Client: The target is RelE, an archaeal mRNA-degrading endonuclease and the toxin of the RelBE system.

Target sequence: MSYNVLLAEDAREYVSALDEKSTRIIKENLRKLAEEPYPRPGAGSGDREKLTVDGEEIYRLHIGRTHTAFYDVLEELEEVRVVEIVDIDEAHKRYG

Starting nanobody, numbered sequentially: QVQLVESGGGLVQPGGSLRLSCVASGFFPLDLDNLSMGWFRQAPGKEREGLSRISMGSDGGTSYSDSVKGRFTISRDNAKNTVYLQMNSLKPEDTAVYYCARERKRARTSTTYEYWGQGTQVTVSS

Backbone model:
């Protein structure tokens, strides 16, 4: 485990509104970012993507068929900062 | 951004007590197993001194420096993102700025304190 995964207030609130099963699923998937926050080279699995929004780079993680987490990677601090979690329909409206 | 904010400092007579609080905000750690919080102090002209540490993981393990063992007690409330330092039997030599800090143990490197608070002044004077 190389990165400390942190949640912004909005992401924490999203998770707090979920049932116990969904909370467990989201946390298990977010823990993957602690070991490998970047899209895997050559894998094609596609659960992690790099995006550019308004000239700034951000990453997203698809969690099951329901949730999408948006996060930054701060290499000097070895942190992954999850800025927001939204449902999959909202993510499609925003980014396609 | 992560912020640590200390409070509870002040002026107290020798033999008195104070309780310091340290509230974390901004970002909420997903996992606590390799994280600890610590209290430090620095008096004018002296080096910063580590006083106590508490694990934020499930075991809640604590440790104390010899200078405060038996007089100071560290505790936590993970639901409030808060760590406390209960200081009893205070002495003039306890006068200092008190800081809280958060550390992370890393697999390949030694433990390091990643975040520090601004400090709160404690003055013990008759």
């Amino acid at each position: 485990m190389s990165y400390n995964v942190l949640l912004a207030e909005d992401a924490r609130e999203y998770v707090s509104a979920l049932d116990e099963k969904s909370t467990r699923i989201i946390k298990e998937n977010l823990r993957k970012l602690a070991e490998e926050p970047y899209p895997r080279p050559g894998a094609g699995s596609g659960d992690r993507e790099k995006l550019t929004v308004d000239g700034e780079e951000i990453y997203r993680l698809h969690i099951g068929r329901t949730h999408t987490a948006f996060y930054d990677v701060l290499e000097e601090l070895e942190e992954v900062r999850v800025v927001e979690i939204v449902d999959i329909d909202e993510a499609h409206k925003r980014y396609g | 951004q992560v912020q640590l904010v200390e409070s509870g400092g002040g002026l107290v007579q020798p033999g008195g007590s104070l309780r310091l609080s340290c509230v974390a905000s901004g970002f909420f750690p997903l996992d606590l197993d390799n994280l600890s919080m610590g209290w430090f102090r620095q008096a004018p002209g002296k080096e910063r001194e580590g006083l106590s540490r508490i694990s934020m993981g499930s075991d809640g393990g604590t440790s104390y420096s010899d200078s405060v063992k038996g007089r100071f007690t560290i505790s936590r409330d993970n639901a409030k993102n808060t760590v406390y330092l209960q200081m009893n039997s205070l002495k003039p030599e306890d006068t200092a700025v008190y800081y809280c800090a958060r550390e992370r143990k890393r697999a390949r490197t030694s433990t390091t304190y990643e975040y520090w608070g601004q400090g709160t002044q404690v003055t013990v004077s008759s």

Consultant: None of these binders has been made or tested, so all structures and binding effects are predictions.

Client: The first trial changes binder phenylalanine 28 to valine and leucine 35 to alanine, in CDR1. Phe28 pairs backbones with target Leu7 and rests against Arg12; Leu35 has no steady contact. What happens?

Consultant: The pair is predicted to weaken binding. No reliable pose emerges, so contacts cannot explain why.

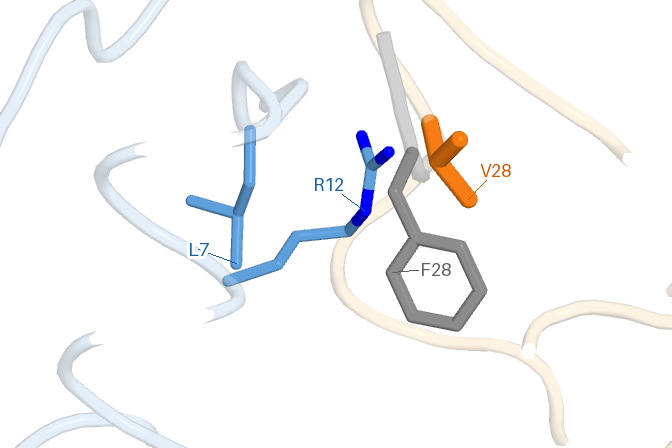
Phenylalanine 28 to valine, with the old side chain gray, the new one orange, and target Leu7 and Arg12 blue. The close-ups each come from a single predicted structure, whose polar contacts are dashed; the description keeps to bonds found in a majority of the models.

Client: What about arginine 104 to leucine, in CDR3? The arginine touches target Asn4 and hydrogen-bonds to the Glu78 backbone.

Consultant: That is predicted to be beneficial, and becomes the running best. Leu104 meets target Leu6, suggesting a favorable hydrophobic pairing, while binder Tyr113 gains contact with target Leu77.

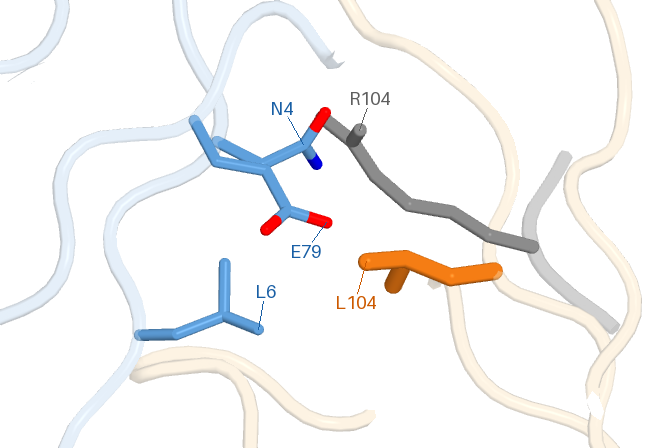
Arginine 104 to leucine near target Asn4, Leu6 and Glu79, with the old binder overlaid on the new pose.

Client: And arginine 108 to tyrosine? This CDR3 residue lies against target Glu78 and hydrogen-bonds to it through its own backbone.

Consultant: Binding is predicted to weaken. Tyr108 still touches target Glu78 and bonds to Ser2, but backbone bonds to Glu78 and Asn4 disappear. The ring may seat the loop less well.

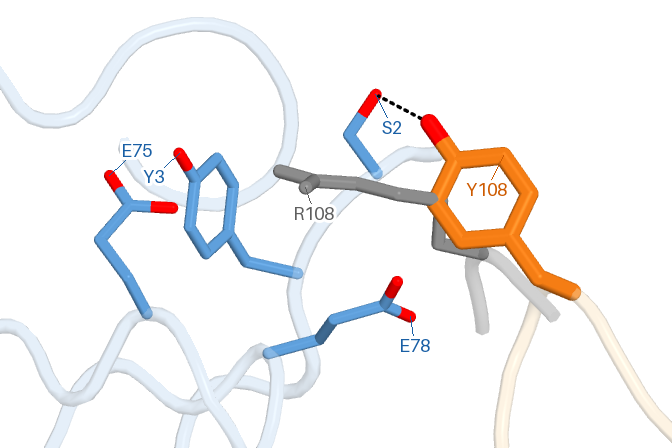
Arginine 108 to tyrosine, with target Ser2, Tyr3, Glu75 and Glu78.

Client: In CDR1, Pro29 only grazes target Val5 and Leu6. How does proline 29 to tyrosine fare?

Consultant: It is predicted to strengthen binding and is carried forward. Tyr29 lies against target Asn4 and Leu6, and binder Asn34 gains a hydrogen bond to that asparagine. Fuller coverage of the strand may help in this setting.

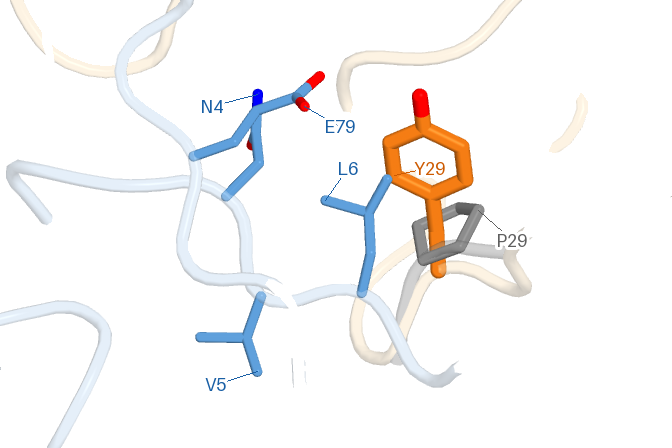
Proline 29 to tyrosine, with target Asn4, Val5 and Leu6.

Client: What of tyrosine 113 to threonine, in CDR3? The tyrosine contacts target Leu77 and hydrogen-bonds to Glu79.

Consultant: This change is predicted to be deleterious. Thr113 holds neither contact, probably because it is shorter and offers little hydrophobic surface.

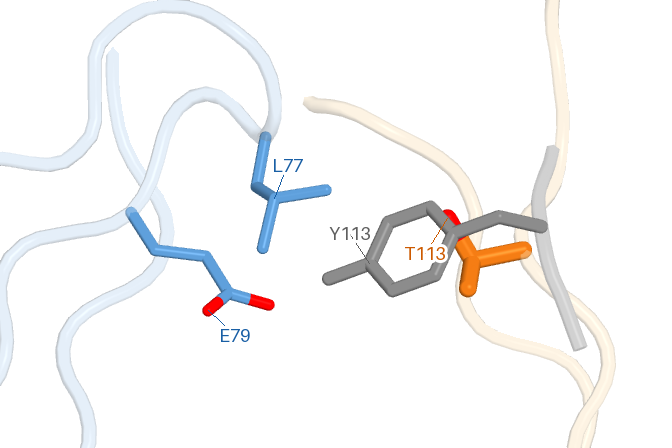
Tyrosine 113 to threonine, with target Leu77 and Glu79.

Client: Suppose CDR1 takes aspartate 31 to tyrosine and asparagine 34 to glutamine. Asp31 brushes target Val5, and Asn34 bonds to target Asn4.

Consultant: Together they are predicted to weaken binding greatly. Tyr31 reaches target Arg31, which binder Leu30 lets go, and Gln34 scarcely meets target Asn4. Either the lost hydrogen bond or the rearranged packing could be responsible.

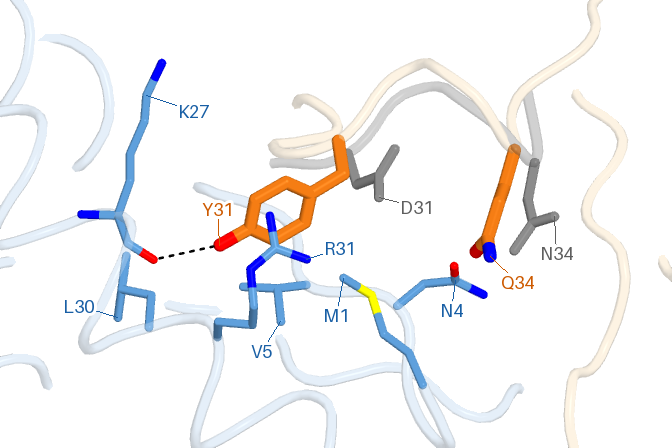
Aspartate 31 to tyrosine and asparagine 34 to glutamine, with target Asn4, Val5 and Arg31.

Client: How about phenylalanine 27 to tryptophan with threonine 109 to tyrosine? Phe27, in CDR1, nestles among target Leu6, Leu7, Ala8 and Arg81. Thr109, in CDR3, holds target Glu78 through backbone and side-chain hydrogen bonds.

Consultant: The combination is predicted to be strongly deleterious. Trp27 keeps the same neighbors, whereas Tyr109 loses its hold on the target. That points toward position 109, though the tryptophan may also cost something.

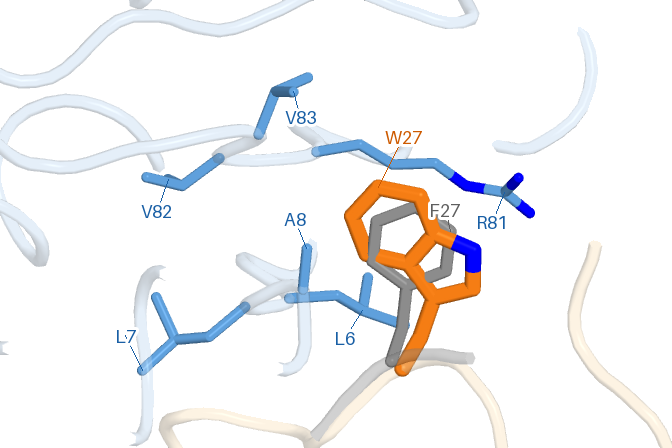
Phenylalanine 27 to tryptophan, with target Leu6, Leu7, Ala8 and Arg81.

Client: What if tyrosine 29 to proline accompanies tyrosine 113 to threonine? Tyr29 covers target Asn4 and Leu6, while Tyr113 engages target Leu77 and Glu79.

Consultant: This is predicted to strengthen binding, giving a new running best. Pro29 touches target Leu6, Thr113 makes only glancing contacts, and binder Leu104 settles onto target Asn4 and Leu6. Each new residue fares worse than tyrosine when compared singly, so the effects seem to depend on context; the contacts do not fully explain it.

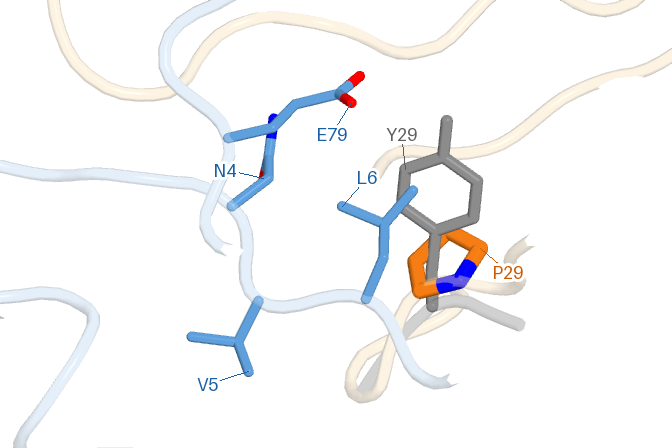
Tyrosine 29 to proline, with target Asn4, Val5 and Leu6.

Client: Now take glycine 61 to alanine, alanine 107 to proline and threonine 113 to valine. Gly61, in CDR2, has no steady contact; Ala107, in CDR3, touches target Ser2; Thr113 skims target Leu77 and Glu79.

Consultant: The set is predicted to be beneficial, and all three carry forward. Pro107 spreads across target Met1, Ser2, Tyr3, Asn4 and Glu78, Val113 rests on target Leu77, and Ala61 stays off the interface. Proline may stiffen the loop in a fitting shape, but its contribution is not isolated.

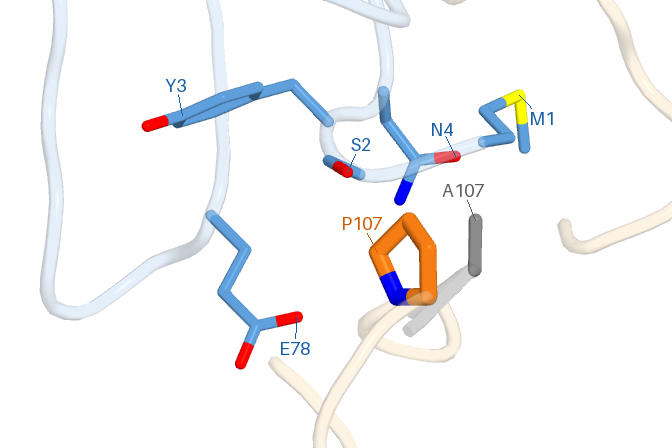
Alanine 107 to proline, with target Met1 through Asn4 and Glu78.

Client: Binder Arg108 now contacts target Ser2, Tyr3 and Glu78 and forms a salt bridge with Glu75. What does arginine 108 to serine do?

Consultant: It is predicted to be neutral, so arginine stays. Ser108 keeps the backbone bond to target Glu78 and adds a side-chain bond, while binder Thr109 loses its own bonds there. The salt bridge appears dispensable.

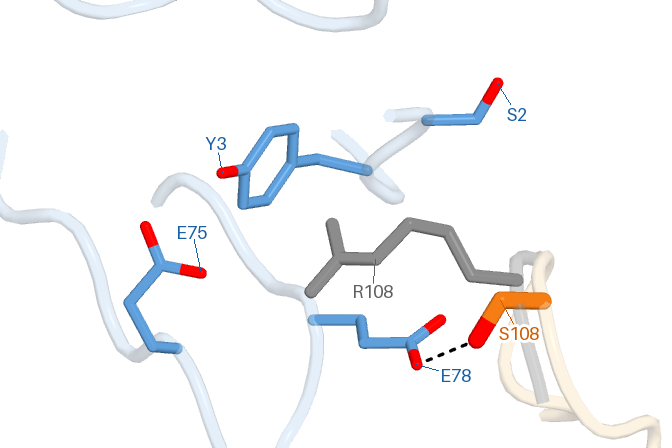
Arginine 108 to serine, with target Ser2, Tyr3, Glu75 and Glu78.

Client: And asparagine 34 to aspartate, where the binder hydrogen-bonds to target Asn4?

Consultant: Predicted binding is about the same, and the running best stands. Asp34 has no steady contact, suggesting that this bond adds little here.

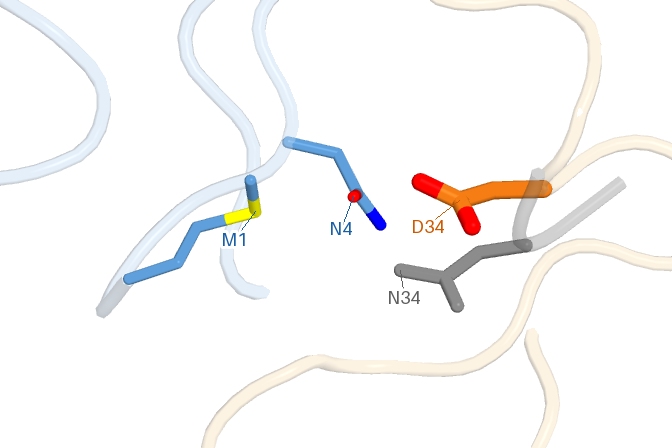
Asparagine 34 to aspartate, with target Met1 and Asn4.

Client: Consider phenylalanine 28 to leucine, arginine 106 to tyrosine and arginine 108 to lysine. Phe28 meets target Leu7 and Arg12. Arg106, in CDR3, bonds to the target's Glu76 backbone and lies along Leu77 and Glu78. Arg108 spans target Ser2, Tyr3, Glu75 and Glu78.

Consultant: These are predicted to weaken binding sharply. Leu28 retains its contacts, Tyr106 bonds to target Glu79 instead, and Lys108 lacks the arginine's hydrogen bonds and salt bridge. A disturbed CDR3 is a plausible cause, with no single change identifiable.

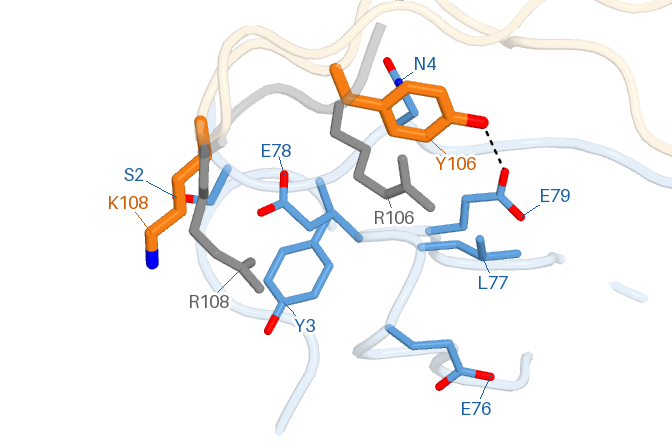
Arginine 106 to tyrosine and arginine 108 to lysine, with target Ser2 through Asn4 and Glu76 through Glu79.

Client: What follows from proline 29 to aspartate, leucine 30 to tryptophan and valine 113 to isoleucine? Pro29 touches target Leu6, binder Leu30 pairs backbones with target Val5 and contacts Lys27, and Val113 meets target Leu77.

Consultant: The trio is predicted to be deleterious. Asp29 hardly reaches the strand, Trp30 touches target Leu7 and Lys27 without the backbone bond, and Ile113 keeps its partner. Poorer CDR1 pairing with the strand is the likely reason.

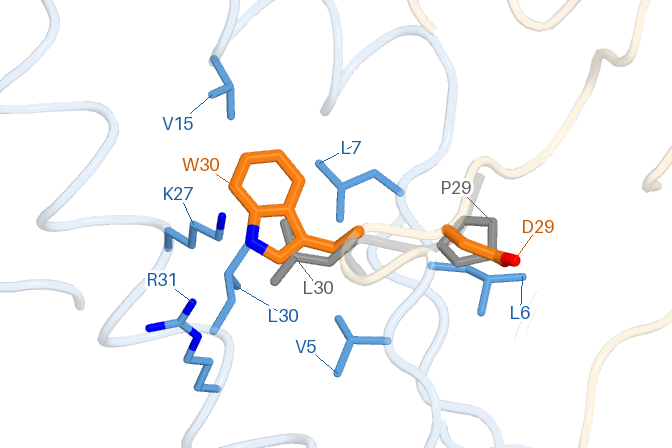
Leucine 30 to tryptophan and proline 29 to aspartate, with target Val5, Leu6, Leu7 and Lys27.

Client: How about arginine 106 to glycine with proline 107 to leucine? Between them, the old residues cover target Met1 through Asn4 and Glu76 through Glu78.

Consultant: Binding is predicted to weaken greatly. Neither replacement keeps a steady contact, and the binder shifts position. Added flexibility and lost packing may both unseat the loop.

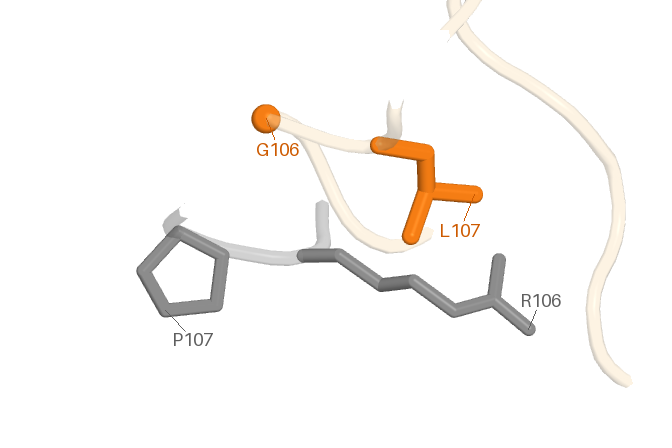
Proline 107 to leucine and arginine 106 to glycine, with the old binder overlaid on the new pose.

Client: And leucine 30 to threonine, leucine 104 to proline and arginine 108 to methionine? Binder Leu30 engages target Val5 and Lys27, Leu104 covers target Asn4 and Leu6, and Arg108 bridges the target's N-terminus, Glu75 and Glu78.

Consultant: They are predicted to be highly deleterious. The pose is too uncertain to assign contacts or a cause.

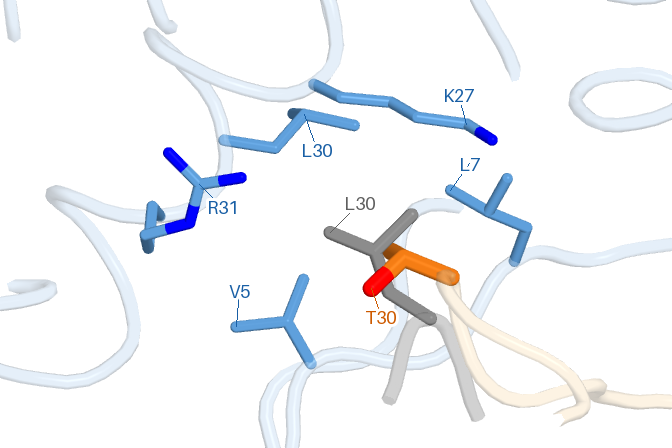
Leucine 30 to threonine, with target Val5, Leu7 and Lys27.

Client: What about valine 113 to lysine, where the binder rests on target Leu77?

Consultant: That is predicted to be neutral, and valine stays. Lys113 still touches the leucine, presumably through the hydrocarbon part of its side chain.

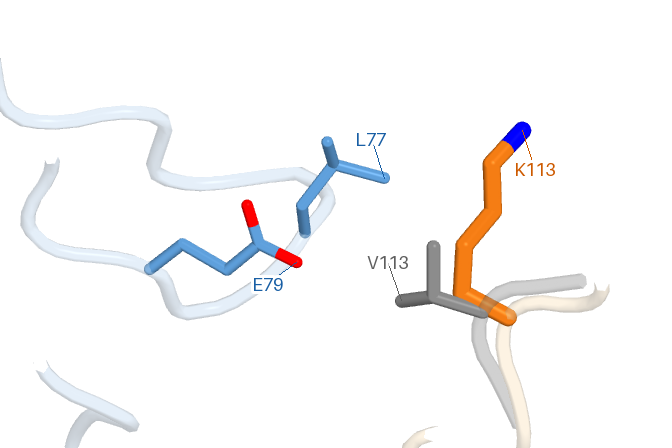
Valine 113 to lysine, with target Leu77 and Glu79.

Client: Which design ranks best overall?

Consultant: The one from the ninth trial, predicted to bind far more strongly than the start. It carries glycine 61 to alanine, arginine 104 to leucine, alanine 107 to proline and tyrosine 113 to valine.

Its sequence: QVQLVESGGGLVQPGGSLRLSCVASGFFPLDLDNLSMGWFRQAPGKEREGLSRISMGSDGATSYSDSVKGRFTISRDNAKNTVYLQMNSLKPEDTAVYYCARELKRPRTSTTVEYWGQGTQVTVSS

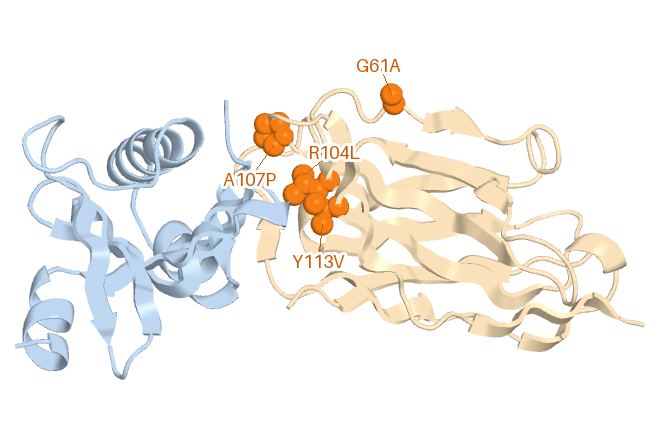
The whole final complex, target pale blue and binder pale orange, with side chains that differ from the start as orange spheres.

Client: So what does this target want from a binder?

Consultant: The predictions favor backbone pairing along the target strand from Asn4 to Leu7, supplied by binder Phe28, Leu30 and Lys105. They also favor hydrophobic cover over target Leu6, from binder Phe27, Pro29 and Leu104; leucine over arginine at 104 is supported by a single change.

In CDR3, the favored design has Pro107 against the target's N-terminus, Arg106 and Thr109 hydrogen-bonding around target Glu76 and Glu78, and some hydrocarbon at 113 for target Leu77. Serine at 108, aspartate at 34 and lysine at 113 are tolerated.

The predictions argue against tyrosine at 108. With less certainty, because these come in combinations, they also disfavor shrinking Phe28, putting bulky rings at 30, 31, 106 or 109, and making 106 and 107 more flexible.